The target is a DUF2750 domain-containing protein from Vibrio.

Target sequence: MSKLTSDIQANLDLFVAETKKNSLVWGLRNEEGWLSCDSTEFENSEVMPFWSAKEDAQAHNVEEWADFEVLEIPLDIFVEDWLLTLSEDGVLVGTNWNAQLEGKEVEPSDLAKMYLD

Starting nanobody, numbered sequentially along the chain: DVQLVESGGGLVQAGGSLRLSCAASGFTFSRYAMYWGRQAPGKGREWVSGIILTGTTAYYASSVKGRFTISRDNAKNTLYLQMNNLKPEDTALYYCATTRLPLYGSYEYFEYWGQGTQVTVSS

Co-folded model of the target and the binder:
Amino acid sequence: MSKLTSDIQANLDLFVAETKKNSLVWGLRNEEGWLSCDSTEFENSEVMPFWSAKEDAQAHNVEEWADFEVLEIPLDIFVEDWLLTLSEDGVLVGTNWNAQLEGKEVEPSDLAKMYLD
Amino acid sequence: DVQLVESGGGLVQAGGSLRLSCAASGFTFSRYAMYWGRQAPGKGREWVSGIILTGTTAYYASSVKGRFTISRDNAKNTLYLQMNNLKPEDTALYYCATTRLPLYGSYEYFEYWGQGTQVTVSS
């Protein structure tokens, strides 16, 4: 069952805790690439959303995103490779957006720091 | 313009070794994960090996693990594949490739790849 709520800070905290526990991150990808959308907080910025549980990502591969597939990303690859790449590209990370697409947009470097120690 | 140029292929007897090289240009090589793929006649592309941007961690398909070693030299913009104990089923066109957000496995989607270098292993 989904643990995501309207408390977007709690959802971010859960993202970090669950990904550490399971060593996996979940994202959405189609034939053209990984899902990205426009930031609601920063003009001219893109955000790529990710989830800490498969079922929470699956809630979103419907309607306009129905052609996306839910895929697992090993946590070590995500932290050591993807966050660096997204930071270089100026792309923000969406962490555990709920069913209403509410959630934090986090700088990749700030998110990476949450995995130190 | 992104260019990936492979070399070092050839004909070799089973049990032999080859070292492939991939010269890269047109992008900041040290910022990209790199990998080798291959395509045997009449078959689809197969992911073989990948290496992270720093070169410190490498990944291998189960069919080549223990026999192949991927490495990179970021100062020379060059990717390598050392292939030891080659088998006839390793016969394929080998190409280097890159993608922005790699998974290092069977779900890989290649953004750029080279023309390839032919490896033929005789029994």

Every structure and outcome here is a computational prediction, and none comes from an assay.

## Variant 1: A33 and Y109

We begin with A33→V in the binder's CDR1 and Y109→F in CDR3, and the pair ranks worse than the starting design. F109 settles against target R29, which the tyrosine only grazed, while V33 gives up a faint contact with target D81. Notice that binder L53 and P102 also stop packing on D81. That wider loosening may be the cost, and the start remains our incumbent.

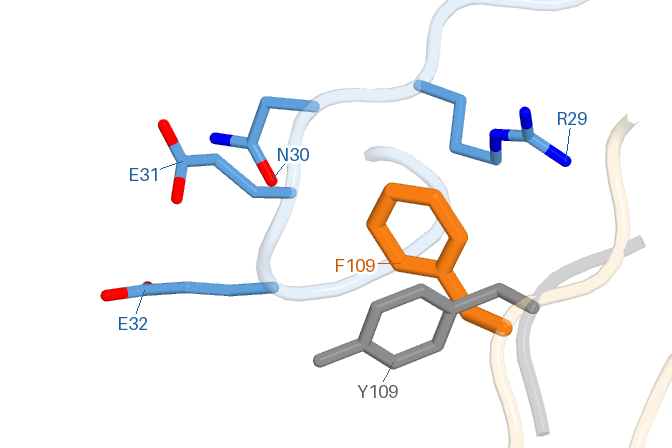
Y109→F beside target R29 and E31, with the old side chain in gray, the new one in orange and target residues in blue. In every panel, a dashed line is a polar contact in that particular model; the discussion ignores those that don't recur across predictions.

## Variant 2: L53

Next comes L53→Y in CDR2, which is expected to hurt. The leucine lies against D81 and L84 on a target helix. With tyrosine there, the binder cannot be placed reliably, so we have no new contacts to read. A plausible inference is that the ring is too bulky for this spot.

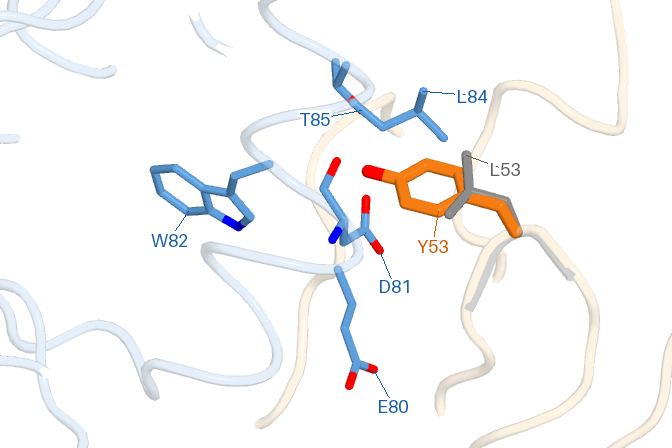
L53→Y laid onto the incumbent's pose, near target D81, L84 and T85.

## Variant 3: I52 and P102

Combining I52→Y in CDR2 with P102→Q in CDR3 ranks worse. In the incumbent, I52 just brushes target D81, while P102 rests on it and hydrogen-bonds through the backbone to target W82. The variant's pose is uncertain. Added bulk at 52 or a more flexible, polar residue at 102 could be responsible.

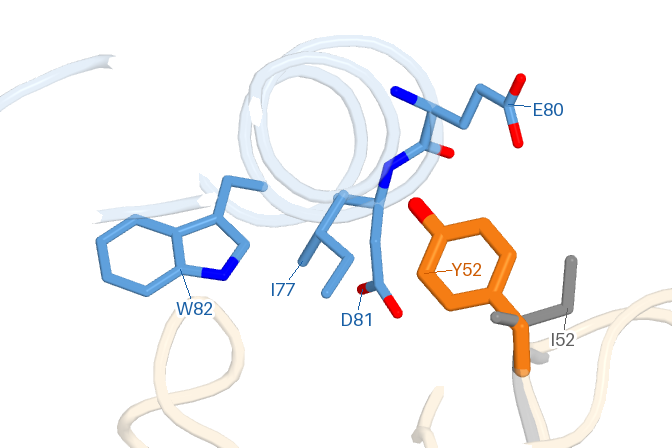
I52→Y superimposed on the incumbent's pose, with target I77, E80, D81 and W82.

## Variant 4: I52 and R100

Now take I52→H with R100→V in CDR3. This variant ranks far worse. Binder R100 normally lies along target T85 and forms a salt bridge with target D89, which a short, uncharged valine cannot do. Since I52 has only a glancing contact, we might suspect the lost arginine, but two mutations and no dependable pose leave that open.

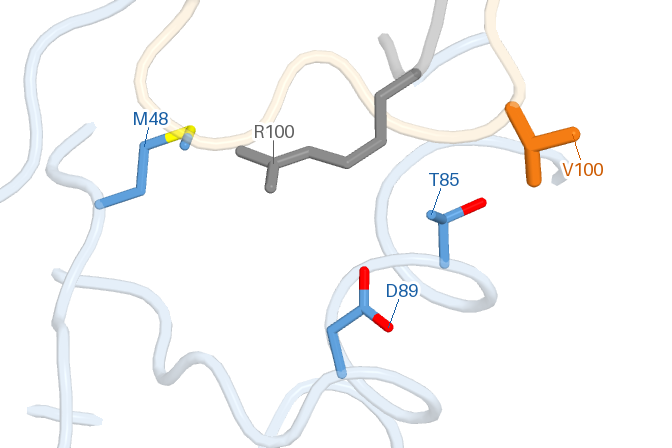
R100→V with target M48, T85 and D89.

## Variant 5: R100

On its own, R100→P is expected to hurt badly, and no convincing complex emerges. Proline removes the charge that pairs with target D89 and the long stalk that covers target T85. It also restricts the backbone, so the damage may reflect loop shape as well as lost contacts.

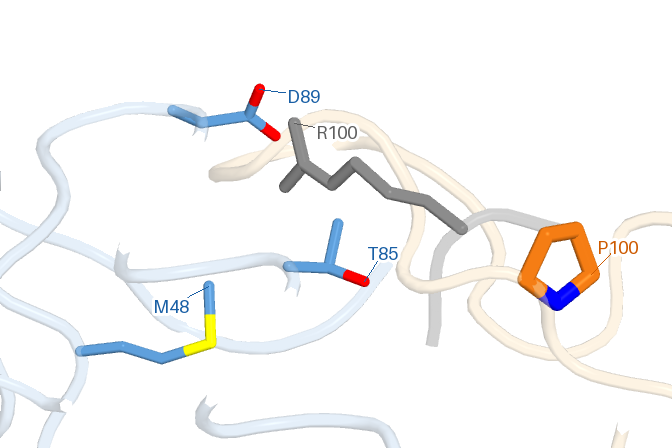
R100→P near target T85 and D89.

## Variant 6: L101

One residue along CDR3, L101→V ranks far worse. Look at the leucine's surroundings: target W34, M48, W82, T85 and L86, a largely hydrophobic pocket. Valine is also hydrophobic, but it is shorter and branches right beside the backbone. It probably cannot reach far enough in, though we lack a trustworthy pose to check.

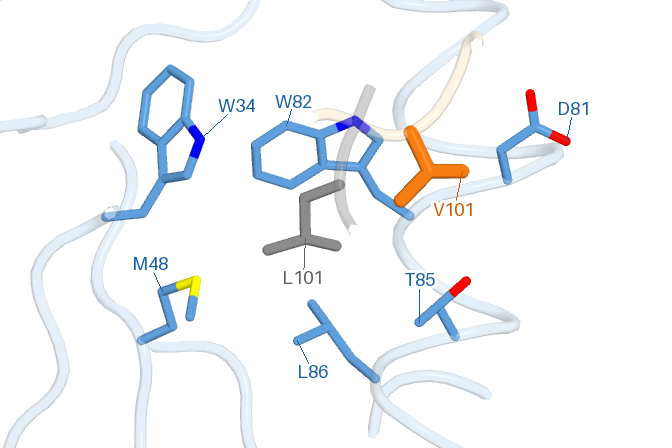
L101→V among target W34, M48, W82, T85 and L86.

## Variant 7: I52 and P102

Together, I52→K and P102→I are expected to hurt a great deal. Both original residues sit by target D81, so you might imagine a lysine finding a salt bridge there. Yet the prediction settles on no clear arrangement. Partly burying a charge, or reshaping the loop near target W82, may outweigh any attraction.

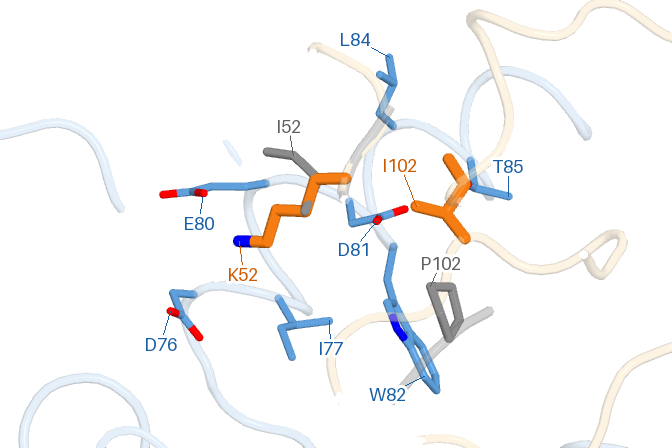
P102→I and I52→K laid onto the incumbent's pose, around target E80, D81 and W82.

## Variant 8: R31 and Y107

With R31→L in CDR1 and Y107→T in CDR3, the design ranks far worse. Binder R31 skims target L84 and E88, and binder Y107 has a backbone hydrogen bond to target R29. The new placement is unresolved, and these modest contacts do not readily explain so large a drop. Losing a positive charge beside an acidic surface may contribute.

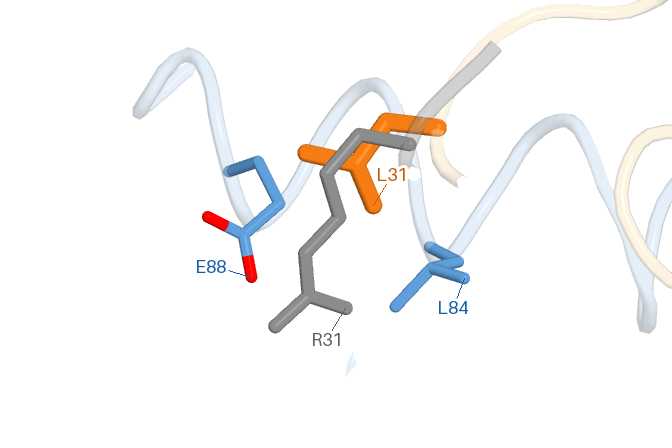
R31→L next to target L84 and E88.

## Variant 9: L101 and Y104

Two CDR3 mutations, L101→I and Y104→H, give a variant that ranks far worse. Isoleucine keeps leucine's size but branches earlier, which may fit poorly between target W34 and W82. Histidine may fail to reproduce Y104's packing on target I77 and its hydrogen bond to target D81. Without a reliable structure, both ideas remain inferences.

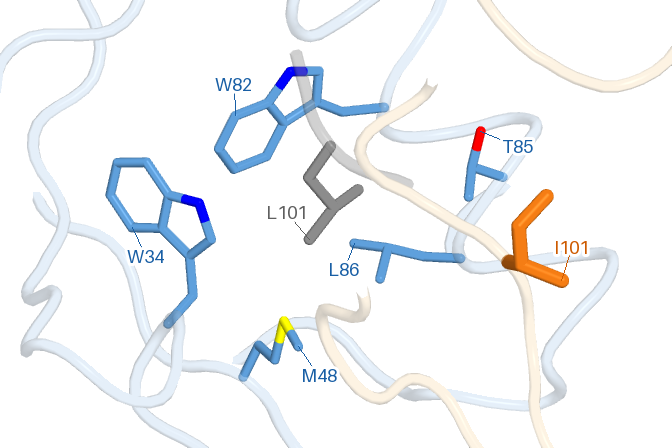
L101→I overlaid on the incumbent's pose, amid target W34, M48 and W82.

## Variant 10: I52 and L103

Here we have I52→L and, in CDR3, L103→Y, a combination expected to hurt. Binder L103 nestles among target W34, I73 and W82, where a larger ring with a polar tip could be awkward. The change at 52 also alters the shape presented to target D81. The pose is too uncertain to tell us more.

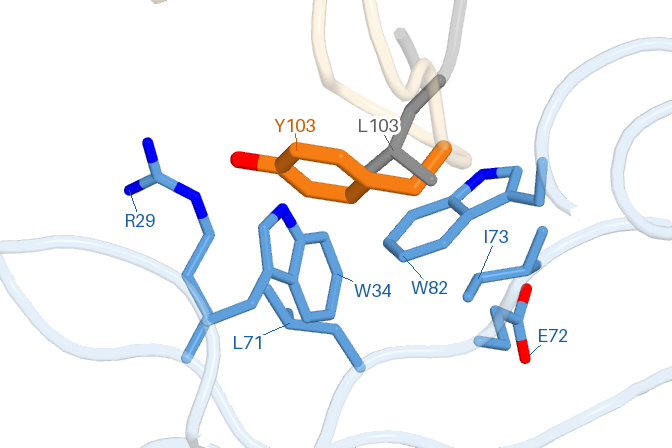
L103→Y with target W34, I73 and W82.

## Variant 11: I52 and Y104

Pairing I52→Y with Y104→I ranks far worse, and the binder finds no well-defined position. Isoleucine has no hydroxyl to maintain Y104's hydrogen bond to target D81, and it offers target I77 a different shape. Variant 3 shares I52→Y, so in that background Y104→I appears more costly than P102→Q.

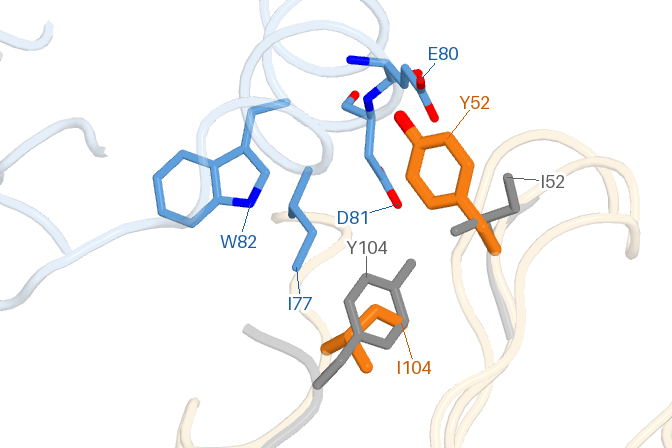
I52→Y and Y104→I laid onto the incumbent's pose, by target I77, E80, D81 and W82.

## Variant 12: Y59 and P102

Y59→K in CDR2 and P102→E in CDR3 are expected to hurt severely. The first removes an aromatic ring from target I77. The second puts a negative charge where proline lay against target D81, itself negative. Lost packing and repulsion are both reasonable guesses, with no firm pose to confirm either. Our incumbent is still the start.

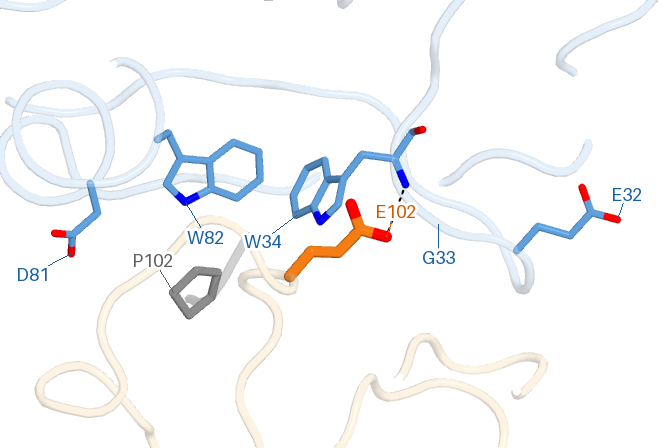
P102→E with target W34, D81 and W82.

## Variant 13: L101 and Y104

Now consider L101→F with Y104→P. It ranks far better, and both mutations carry forward. F101 keeps the leucine's contacts with target W34, W82, T85 and L86, though not M48. P104 stays on target I77 and adds target P74, while giving up the hydrogen bond to D81.

CDR2 gains too: I52 now packs against target E80, and L53 makes a backbone hydrogen bond to target D81. An aromatic ring may suit the tryptophan-lined pocket, and proline may steady the loop, but we cannot divide the credit.

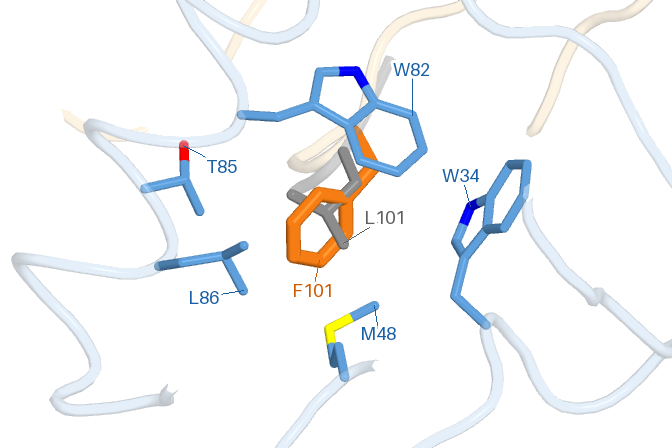
L101→F among target W34, M48, W82, T85 and L86.

## Variant 14: F101 and Y109

Against this new incumbent, F101→M with Y109→R ranks worse. Methionine occupies the same pocket and also reaches target M48. R109 adds packing on target E31 and hydrogen bonds to the target backbone at N30 and E31, but it brings a positive charge against target R29.

Meanwhile, binder I52 loses its packing on target D81, and binder L53 and T57 lose their hydrogen bonds to target D81 and E80, respectively. The local gains seem outweighed, perhaps by repulsion and a looser CDR2.

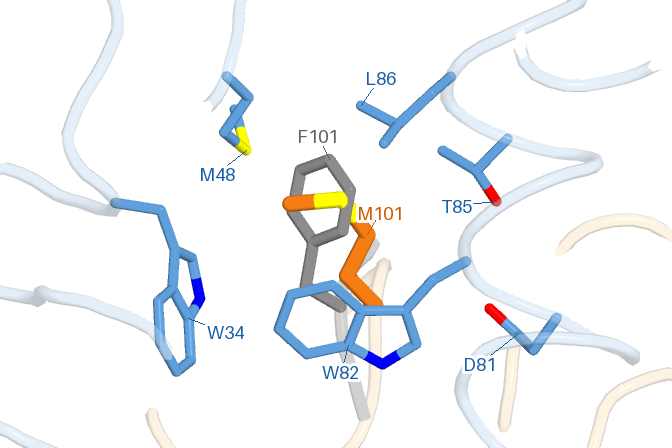
F101→M surrounded by target W34, M48, W82, T85 and L86.

## Variant 15: I52

The single mutation I52→T is expected to hurt substantially. In the incumbent, isoleucine spans target E80 and D81. Threonine retains only D81, and a new backbone hydrogen bond from binder R100 to target T85 does not compensate. Even acidic residues have carbon atoms to pack against, and isoleucine's shape appears well matched to them here.

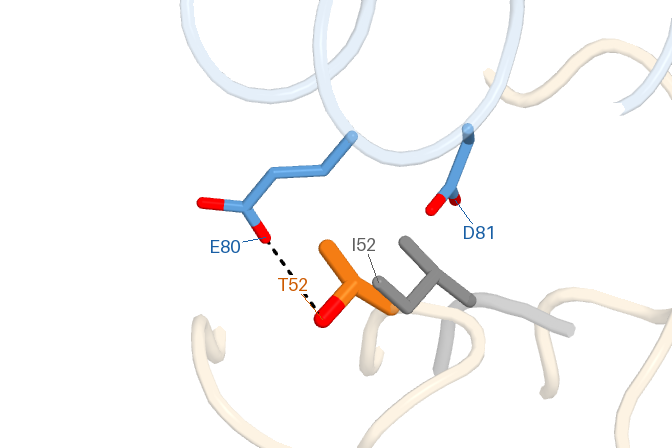
I52→T beside target E80 and D81.

## Variant 16: A33

Back in CDR1, A33→E ranks far worse. The alanine hardly meets target D81, whereas the glutamate forms a salt bridge with target R29 and a hydrogen bond to target W34. Those sound attractive, but they belong to a different binding pose. A larger, negative side chain near D81 probably disfavors the original arrangement.

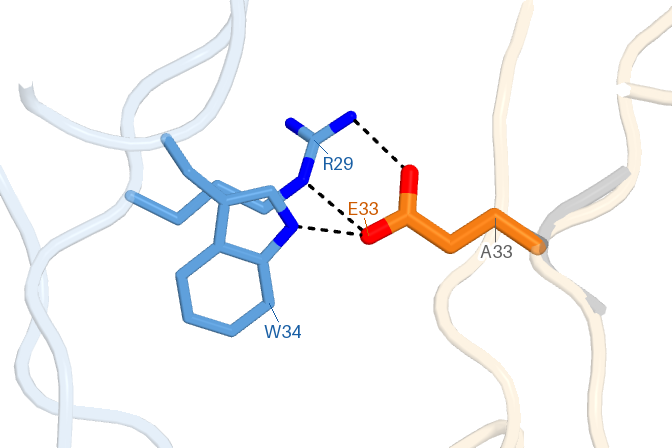
A33→E with target R29 and W34, the old binder laid onto the new pose.

## Variant 17: T56 and P102

T56→S in CDR2 and P102→F in CDR3 are expected to help, and both join the incumbent. Like the proline, F102 packs on target D81 and has a backbone hydrogen bond to target W82. It trades packing on W82 for target I77 and adds a backbone hydrogen bond to D81.

Nearby, binder F101 picks up target M48, while binder P104 leaves target P74. S56 merely grazes target E80, so the contacts point toward the phenylalanine, although this variant does not isolate it.

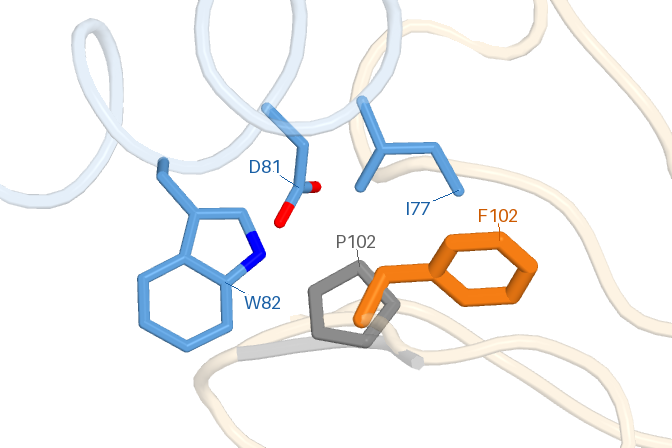
P102→F with target I77, D81 and W82.

## Variant 18: Y107

In CDR3, Y107→V ranks better and is kept. Neither the incumbent's tyrosine nor the new valine holds a stable contact with the target. The only added feature is binder E108 approaching target E69, a pairing of like charges. The contacts do not explain this improvement.

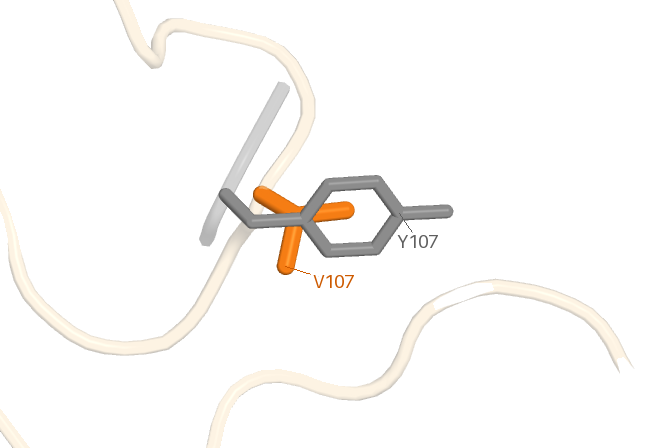
Y107→V, with no target residue close enough to draw.

## Variant 19: T57 and R100

Combining T57→A in CDR2 with R100→G in CDR3 ranks far worse, so the incumbent stands. Alanine loses the hydrogen bond to target E80. Glycine loses both the packing on target T85 and the salt bridge with target D89. The effects spread: binder R31 no longer packs on target E88, and binder L53 loses its backbone hydrogen bond to target D81 and its packing on L84. Together, the two original side chains may help hold the binder along this helical face.

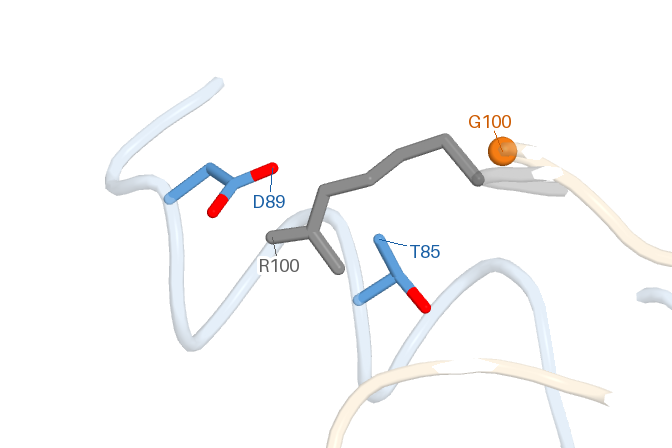
R100→G near target T85 and D89.

## What the target wants

The best design overall is variant 18, which carries T56→S, L101→F, P102→F, Y104→P and Y107→V. It ranks far better than the start, and its interface is predicted with confidence.

Final sequence: DVQLVESGGGLVQAGGSLRLSCAASGFTFSRYAMYWGRQAPGKGREWVSGIILTGSTAYYASSVKGRFTISRDNAKNTLYLQMNNLKPEDTALYYCATTRFFLPGSVEYFEYWGQGTQVTVSS

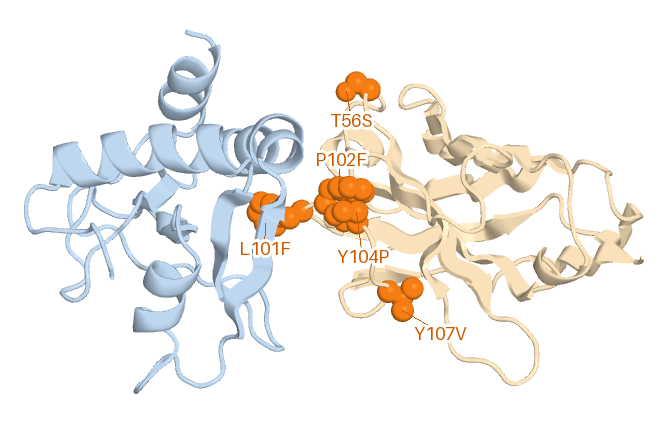
The whole final complex, with the target in pale blue, the binder in pale orange and side chains that differ from the start as orange spheres.

So what should you take away? The predictions favor a hydrophobic stretch of CDR3 at the center of the interface. Binder position 101 wants a large nonpolar side chain, here phenylalanine, in the pocket of target W34, M48, W82, T85 and L86. Binder L103 covers target W34, I73 and W82, while binder F102 and P104 join Y59 around target I77. Remember that F101, F102 and P104 each arrive in a double mutation, so their individual value is inferred.

Along the target's acidic helical face, the predictions favor aliphatic packing from binder I52 and L53, flanked by polar partners: binder T57 for target E80, R31 for target E88 and R100 for target D89. At the other edge, binder Y109 rests on target R29 and L71 and hydrogen-bonds to target E69. Valine is preferred over tyrosine at binder position 107, for reasons that remain unclear.

In the binder, the predictions argue against shortening 101, replacing R100 or I52, putting tyrosine at 53, and placing acidic side chains near target D81. Above all, they favor keeping CDR2 and CDR3 seated together, since a new local contact may be worth little if the surrounding interface loosens.